Single edits to a helical minibinder against a PBECR2 nuclease fold protein

The binder covers a surface of helix, strand and loop on a PBECR2 nuclease fold domain-containing protein from Lachnospiraceae, where acidic side chains lie alongside nonpolar ones.

Target sequence: MNILDLIKSNTKCLSLGTLPDDLIAFVTDKDPQIGSLLAKKKDILFWKDRLQHIELHKDDFFSDALYLTCLEDIPDIICQPDYVSIHPKRNSISFIKTYTQNISVAVRITTDGRLAVRTMYPITDAQLSDYLIKKRAWEYPKEI

Starting binder, 69 residues: GDEEEERERRRILRRILRPKRRRMKRLYIAAKNKYERAKRRGGKPSPKIRREFEEFKAAYGLVLRQMAQ

Here is the predicted structure of the unmutated complex.
Amino acid sequence: MNILDLIKSNTKCLSLGTLPDDLIAFVTDKDPQIGSLLAKKKDILFWKDRLQHIELHKDDFFSDALYLTCLEDIPDIICQPDYVSIHPKRNSISFIKTYTQNISVAVRITTDGRLAVRTMYPITDAQLSDYLIKKRAWEYPKEI
Amino acid sequence: GDEEEERERRRILRRILRPKRRRMKRLYIAAKNKYERAKRRGGKPSPKIRREFEEFKAAYGLVLRQMAQ
């Protein structure tokens, strides 16, 4: 079952799996407190009610086709990002992947280490550049 | 000062844009080749092929304009 199948399903929540270990290690290096919550390796949850919140950003996408592609790709954006942004005051991580736009998926972490997708929206190259300058985001290294 | 900050902003922005330019160029060329091949066969490119070509052409053009600033 993919995220779009939730619309027609009686299911209220979908598990997107867990974060890869090397991504957890990367985040832990930047923020050990958030890293300790990620070390619990709990599932990343996508609640059906998030579809309404994400749809509020639909018009910011260059096309409906890009919006739907990125919505389906949320698990890949989270697990194979191009950039990672950490918001420690909100216990939140944003996973950013470059399509024709830079697409940010925000994930909240509870105090007991549960992960939930909060929203998805595009950010500009200027916004991403600002995050990097201010050390609120980092390039995520790619393996061979 | 202010000039050093502007140079740093431009440096970081170009660091984002260079790999994006390479990726968009690759995607544009591949989509263009697929589009042109479908036309040469005497058929009409599918809506998906036409959409991908136009989107990557626009995305590549946008990156080139951003880097020219």
């Amino acid at each position: 079952m993919n995220i779009l199948d939730l619309i027609k399903s009686n299911t209220k929540c979908l598990s997107l799996g867990t974060l890869p270990d090397d991504l957890i290690a990367f985040v832990t290096d930047k923020d050990p407190q958030i890293g300790s919550l990620l070390a619990k390796k709990k599932d990343i949850l996508f609640w059906k009610d998030r579809l309404q919140h994400i749809e509020l950003h639909k018009d910011d996408f260059f096309s409906d086709a890009l919006y739907l592609t990125c919505l389906e790709d949320i698990p890949d954006i989270i697990c194979q990002p191009d950039y990672v942004s950490i918001h420690p005051k909100r216990n939140s991580i944003s996973f950013i992947k470059t399509y024709t736009q830079n697409i940010s998926v925000a994930v909240r972490i509870t105090t007991d280490g549960r992960l939930a997708v909060r929203t998805m929206y595009p950010i500009t190259d200027a916004q991403l550049s600002d995050y990097l300058i201010k050390k609120r985001a980092w390039e995520y290294p790619k393996e061979i | 000062g202010d000039e050093e900050e502007e140079r740093e902003r431009r440096r970081i922005l170009r660091r984002i844009l260079r790999p994006k330019r390479r990726r968009m160029k690759r995607l544009y060329i591949a989509a263009k080749n697929k589009y042109e091949r479908a036309k040469r066969r005497g058929g009409k490119p599918s809506p998906k092929i036409r959409r991908e070509f136009e989107e990557f052409k626009a995305a590549y053009g946008l990156v080139l304009r951003q880097m020219a600033q």

At the start, binder helix 1 lays I12 and I16 against the target helix carrying L128, S129, L132 and I133. Its R15, K20 and R23 pair with target E139, D125 and D82, respectively, while helix 2 meets the target loop at T100. All structures and binding outcomes here are computed, not measured. Each step makes one edit to the binder that is then the running best.

1. If E55V is introduced, predicted binding is greatly impaired. E55, on helix 2, only grazes target S63 and T100, and the variant cannot be placed reliably on the target. Such light contacts do not explain the size of the loss.

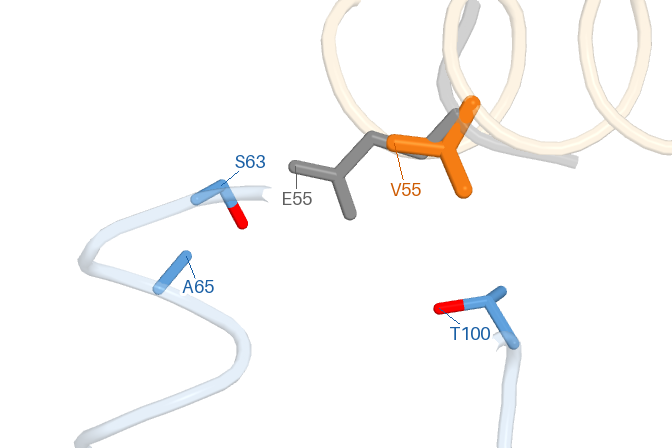
E55V laid onto the earlier pose, with the old side chain gray, the new one orange and target S63, A65 and T100 blue. The close-ups each come from a single predicted structure, whose polar contacts are dashed; the text counts only contacts that most of the models share.

2. Judged against the running best, E55F confers much weaker predicted binding. Again no dependable pose emerges. Since both a small and a large hydrophobic replacement fail, the position may need glutamate's charge or polarity.

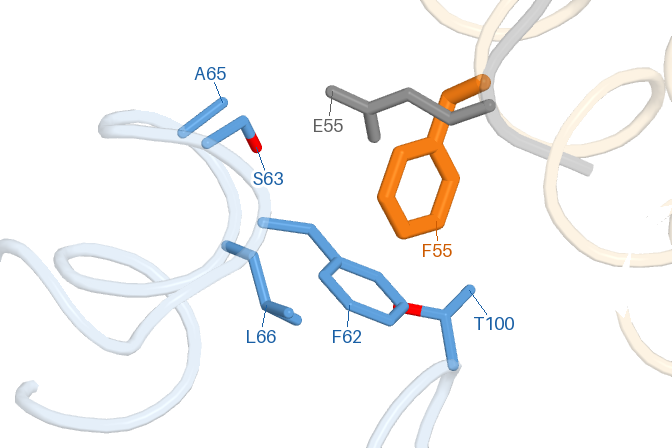
E55F laid onto the earlier pose, near target F62, S63, A65, L66 and T100.

3. In the model, R23Y renders the binder less sticky toward the target. R23, on helix 1, forms a salt bridge with target D82 and a hydrogen bond to the backbone of target T98. Tyrosine keeps no lasting contact, and losing both polar links probably accounts for the decline.

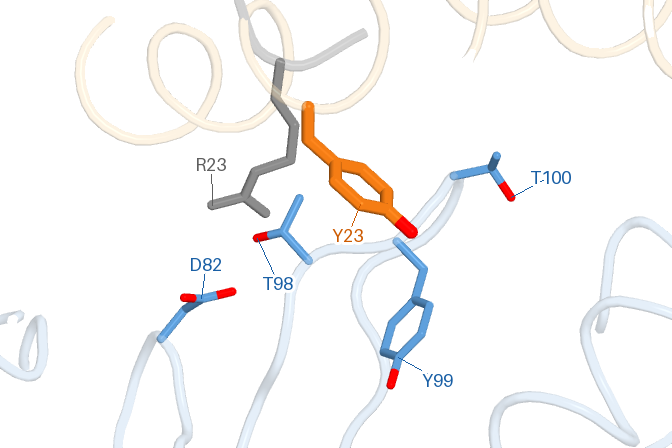
R23Y with target D82, T98, Y99 and T100.

4. The binder bearing R51Y is predicted to underperform the running best. R51, on helix 2, has no stable partner, whereas tyrosine rests against target S63 and hydrogen-bonds to it. The new contact may not repay the removal of a positive charge near target D64.

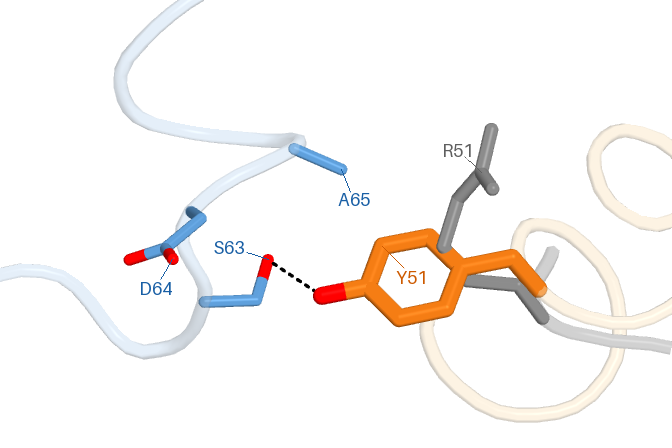
R51Y with target S63, D64 and A65.

5. L62E modifies helix 2, and computed affinity rises. Neither side chain holds a contact with the target, so contacts do not explain the gain, although glutamate may suit an exposed site on this very basic binder. The edit is carried forward.

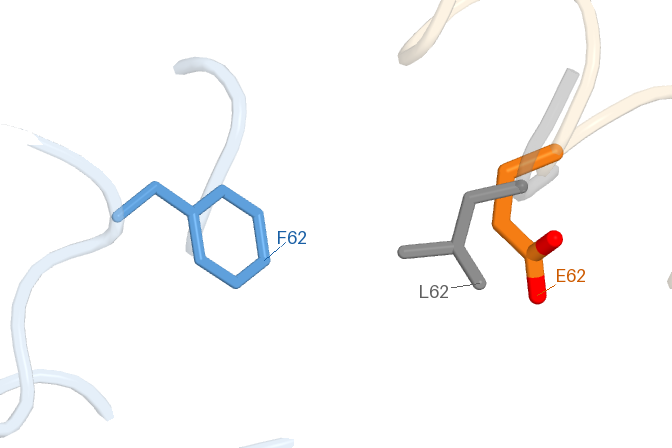
Binder edit L62E with target F62.

6. If R9Y is introduced, expected binding is severely impaired. R9, on helix 1, lies against target I133, but the variant has no trustworthy pose. A rigid aromatic ring may be hard to accommodate beside this target helix.

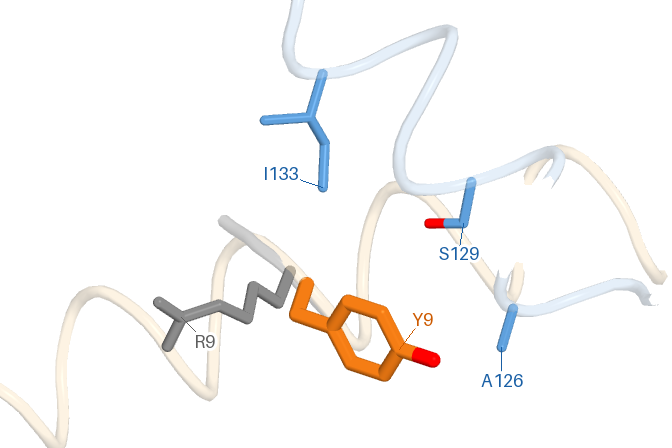
R9Y with target A126, S129 and I133.

7. Compared with the running best, R14Q confers essentially no change in predicted binding. Neither arginine nor glutamine engages the target from this helix 1 site, which suggests that its charge is dispensable. The edit is not kept.

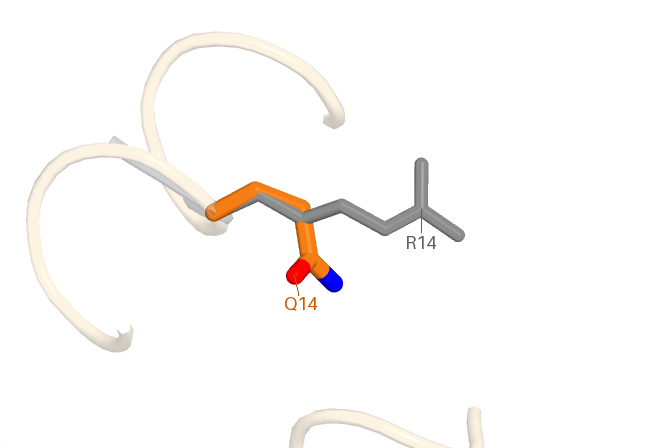
R14Q, with no target residue close enough to be drawn.

8. P19R makes the modelled binder far stickier toward the target. Proline only brushes target Y83, whereas arginine packs against target D82 and T98 and forms salt bridges with D82 and E139. The pose shifts: binder E5 reaches target I133, and binder I16 leaves target S129 and L132. Binder K20 trades target T98 for Y99 and a hydrogen bond to the T100 backbone. Bridging the carboxylates probably drives the gain, and removing proline may also steady helix 1. The running best becomes P19R/L62E.

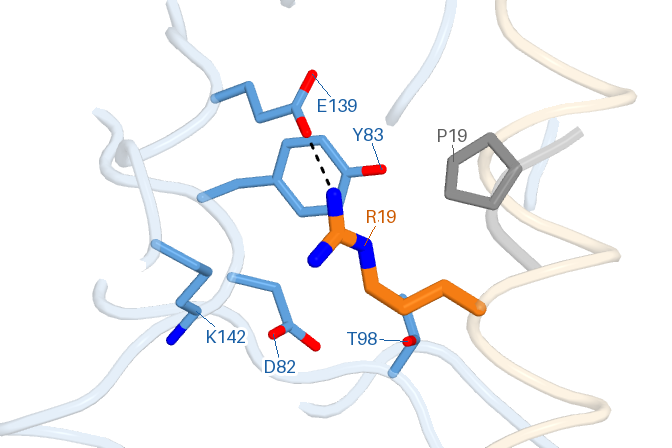
P19R with target D82, Y83, T98, E139 and K142.

9. The binder bearing A59T falls far short of the running best in predicted binding. A59, on helix 2, now sits against target F62, while threonine meets target T100 instead. Despite some new packing along helix 1, binder A58 and E62 also lose target F62, and binder R23 loses a hydrogen bond to target T98. The branched side chain seems too large for this close approach.

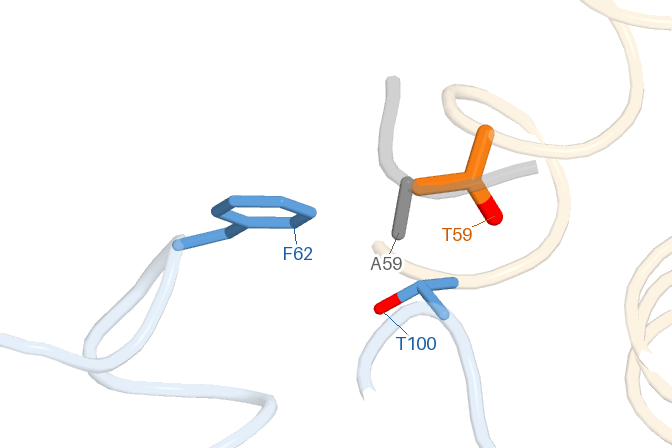
A59T with target F62 and T100.

10. With Q66T in helix 2, computed affinity falls sharply. Glutamine lightly touches target T100 and D125, and the shorter threonine holds neither. Binder L13 gains target S129 and binder K20 slips from target Y99 to T98. Binder R23 loses a hydrogen bond to target T98, and binder A58 parts from target F62. Glutamine may therefore help seat both helices.

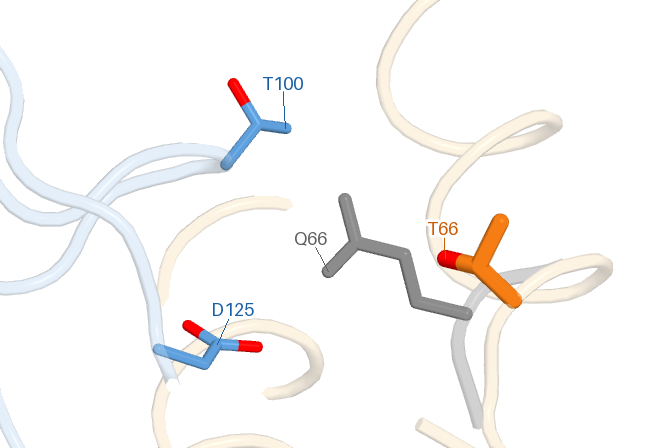
Q66T with target T100 and D125.

11. If R51K is introduced, predicted binding improves. Where arginine has no lasting contact, lysine forms a salt bridge with target D64. Both are positive, so lysine's length and compact tip presumably fit this carboxylate better. The running best becomes P19R/R51K/L62E.

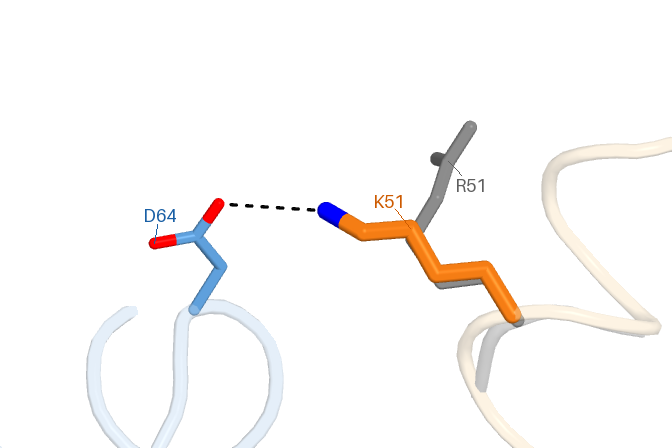
R51K with target D64.

12. Judged against the running best, K20Q leaves modelled binding about the same. Lysine lies along target Y99, T100 and Q101, hydrogen-bonds to the T100 backbone and pairs with target D125. Glutamine retains Y99 and hydrogen-bonds to target N102 and D125, which apparently compensates for the salt bridge. K20 stays.

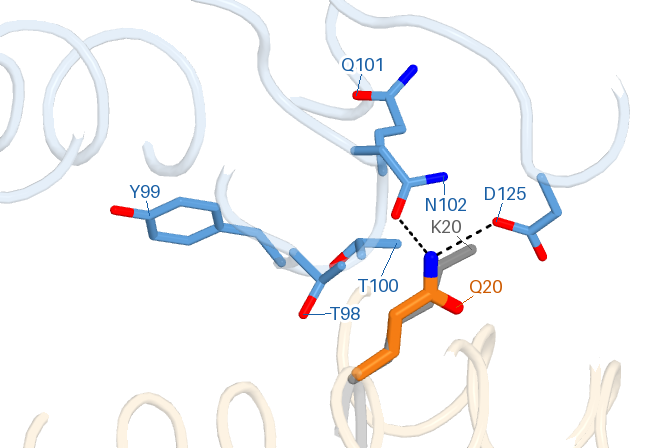
K20Q with target Y99, T100, Q101, N102 and D125.

13. In the prediction, A59G renders the binder neither more nor less sticky. Glycine gives up alanine's contact with target F62 but preserves the backbone hydrogen bond to target T100. Taken with A59T, this suggests that small size matters more than the methyl contact. Alanine is retained.

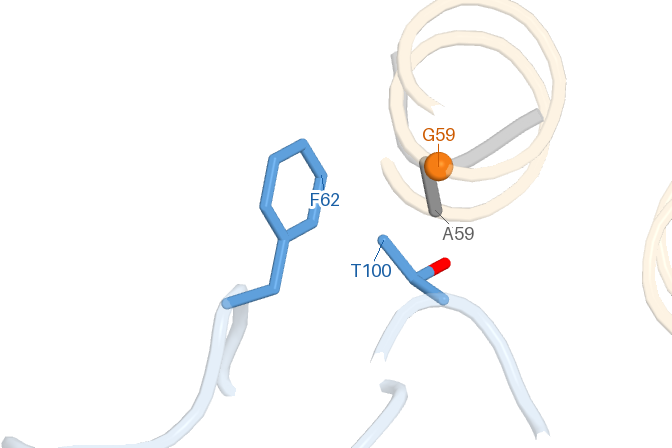
A59G with target F62 and T100.

14. The binder bearing R9T is expected to perform like the running best. R9 by now pairs with target D130 as well as lying against I133, while threonine only skims target S129 and I133. The salt bridge appears dispensable, pointing to bulk as tyrosine's problem, although that edit was made in an earlier design. R9 remains.

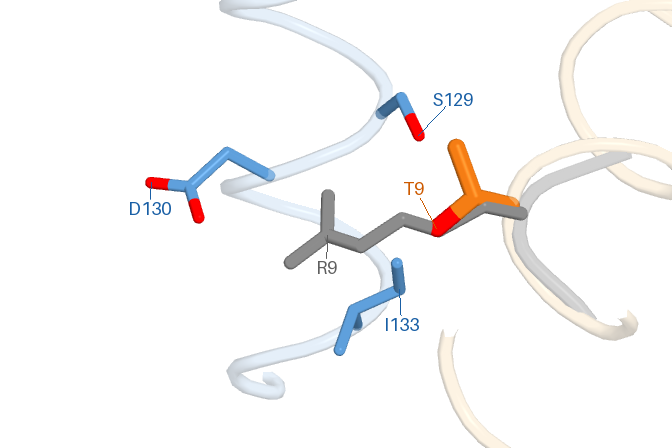
R9T with target S129, D130 and I133.

15. A58W modifies helix 2, and predicted affinity falls. Both side chains rest on target F62, but binder K20 loses target Q101 while binder L13 gains target S129. The large indole finds no additional partner and may nudge the binder out of position. The edit is dropped.

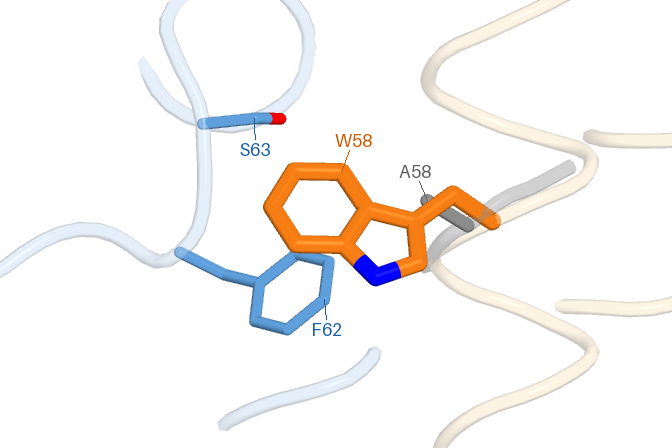
A58W with target F62 and S63.

16. If L13I is introduced, computed binding is effectively unchanged. Leucine on helix 1 contacts target D125, whereas isoleucine contacts S129, one turn along the same target helix. The exchange seems an even one, and leucine stays.

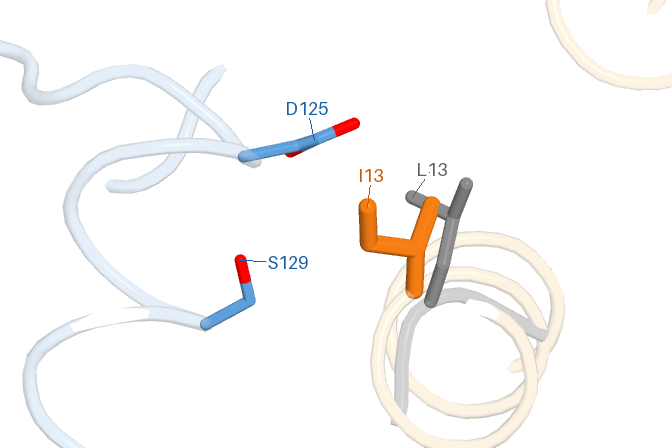
L13I with target D125 and S129.

17. Relative to the running best, E3S confers no clear change in predicted binding. Neither side chain engages the target from the start of helix 1, consistent with a site outside the interface. The edit is not adopted.

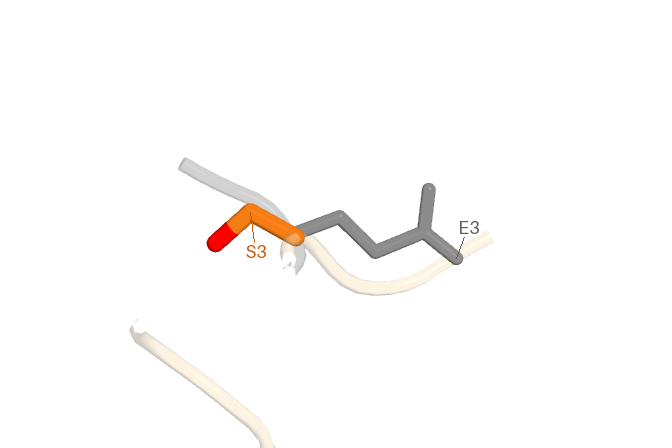
E3S, with no target residue near enough to be shown.

The best design overall is P19R/R51K/L62E. Its interface is modelled with confidence, and it is predicted to bind far better than the start.

Final sequence: GDEEEERERRRILRRILRRKRRRMKRLYIAAKNKYERAKRRGGKPSPKIRKEFEEFKAAYGEVLRQMAQ

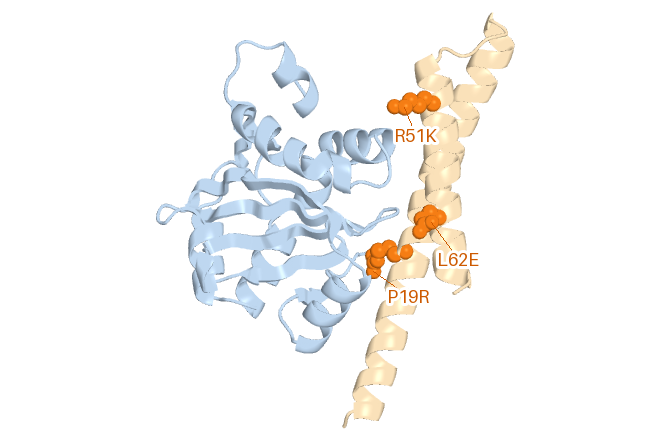
The final complex, with the target pale blue, the binder pale orange and the P19R/R51K/L62E side chains as orange spheres.

The predictions favor a binder that meets the target's carboxylates with long, positive side chains. On helix 1, R15, R19 and R23 engage target E139 and D82, with arginine at 19 giving the largest predicted gain. On helix 2, lysine at 51 reaches target D64. Not every salt bridge is needed: binder position 20 also accepts glutamine, and position 9 threonine.

Nonpolar packing comes from binder I12 and I16 on the target helix spanning L128 to I133, from binder M24, L27 and V63 around target Y99 and T100, and from binder F56 on target A65 and T69. No edit tests these positions. Along the target loops carrying F62 and T100, the predictions favor a binder with glutamate at 55 and 62, alanine at 58, alanine or glycine at 59, and glutamine at 66. They disfavor tyrosine at 9, 23 or 51, proline at 19, hydrophobic residues at 55, tryptophan at 58, and threonine at 59 or 66.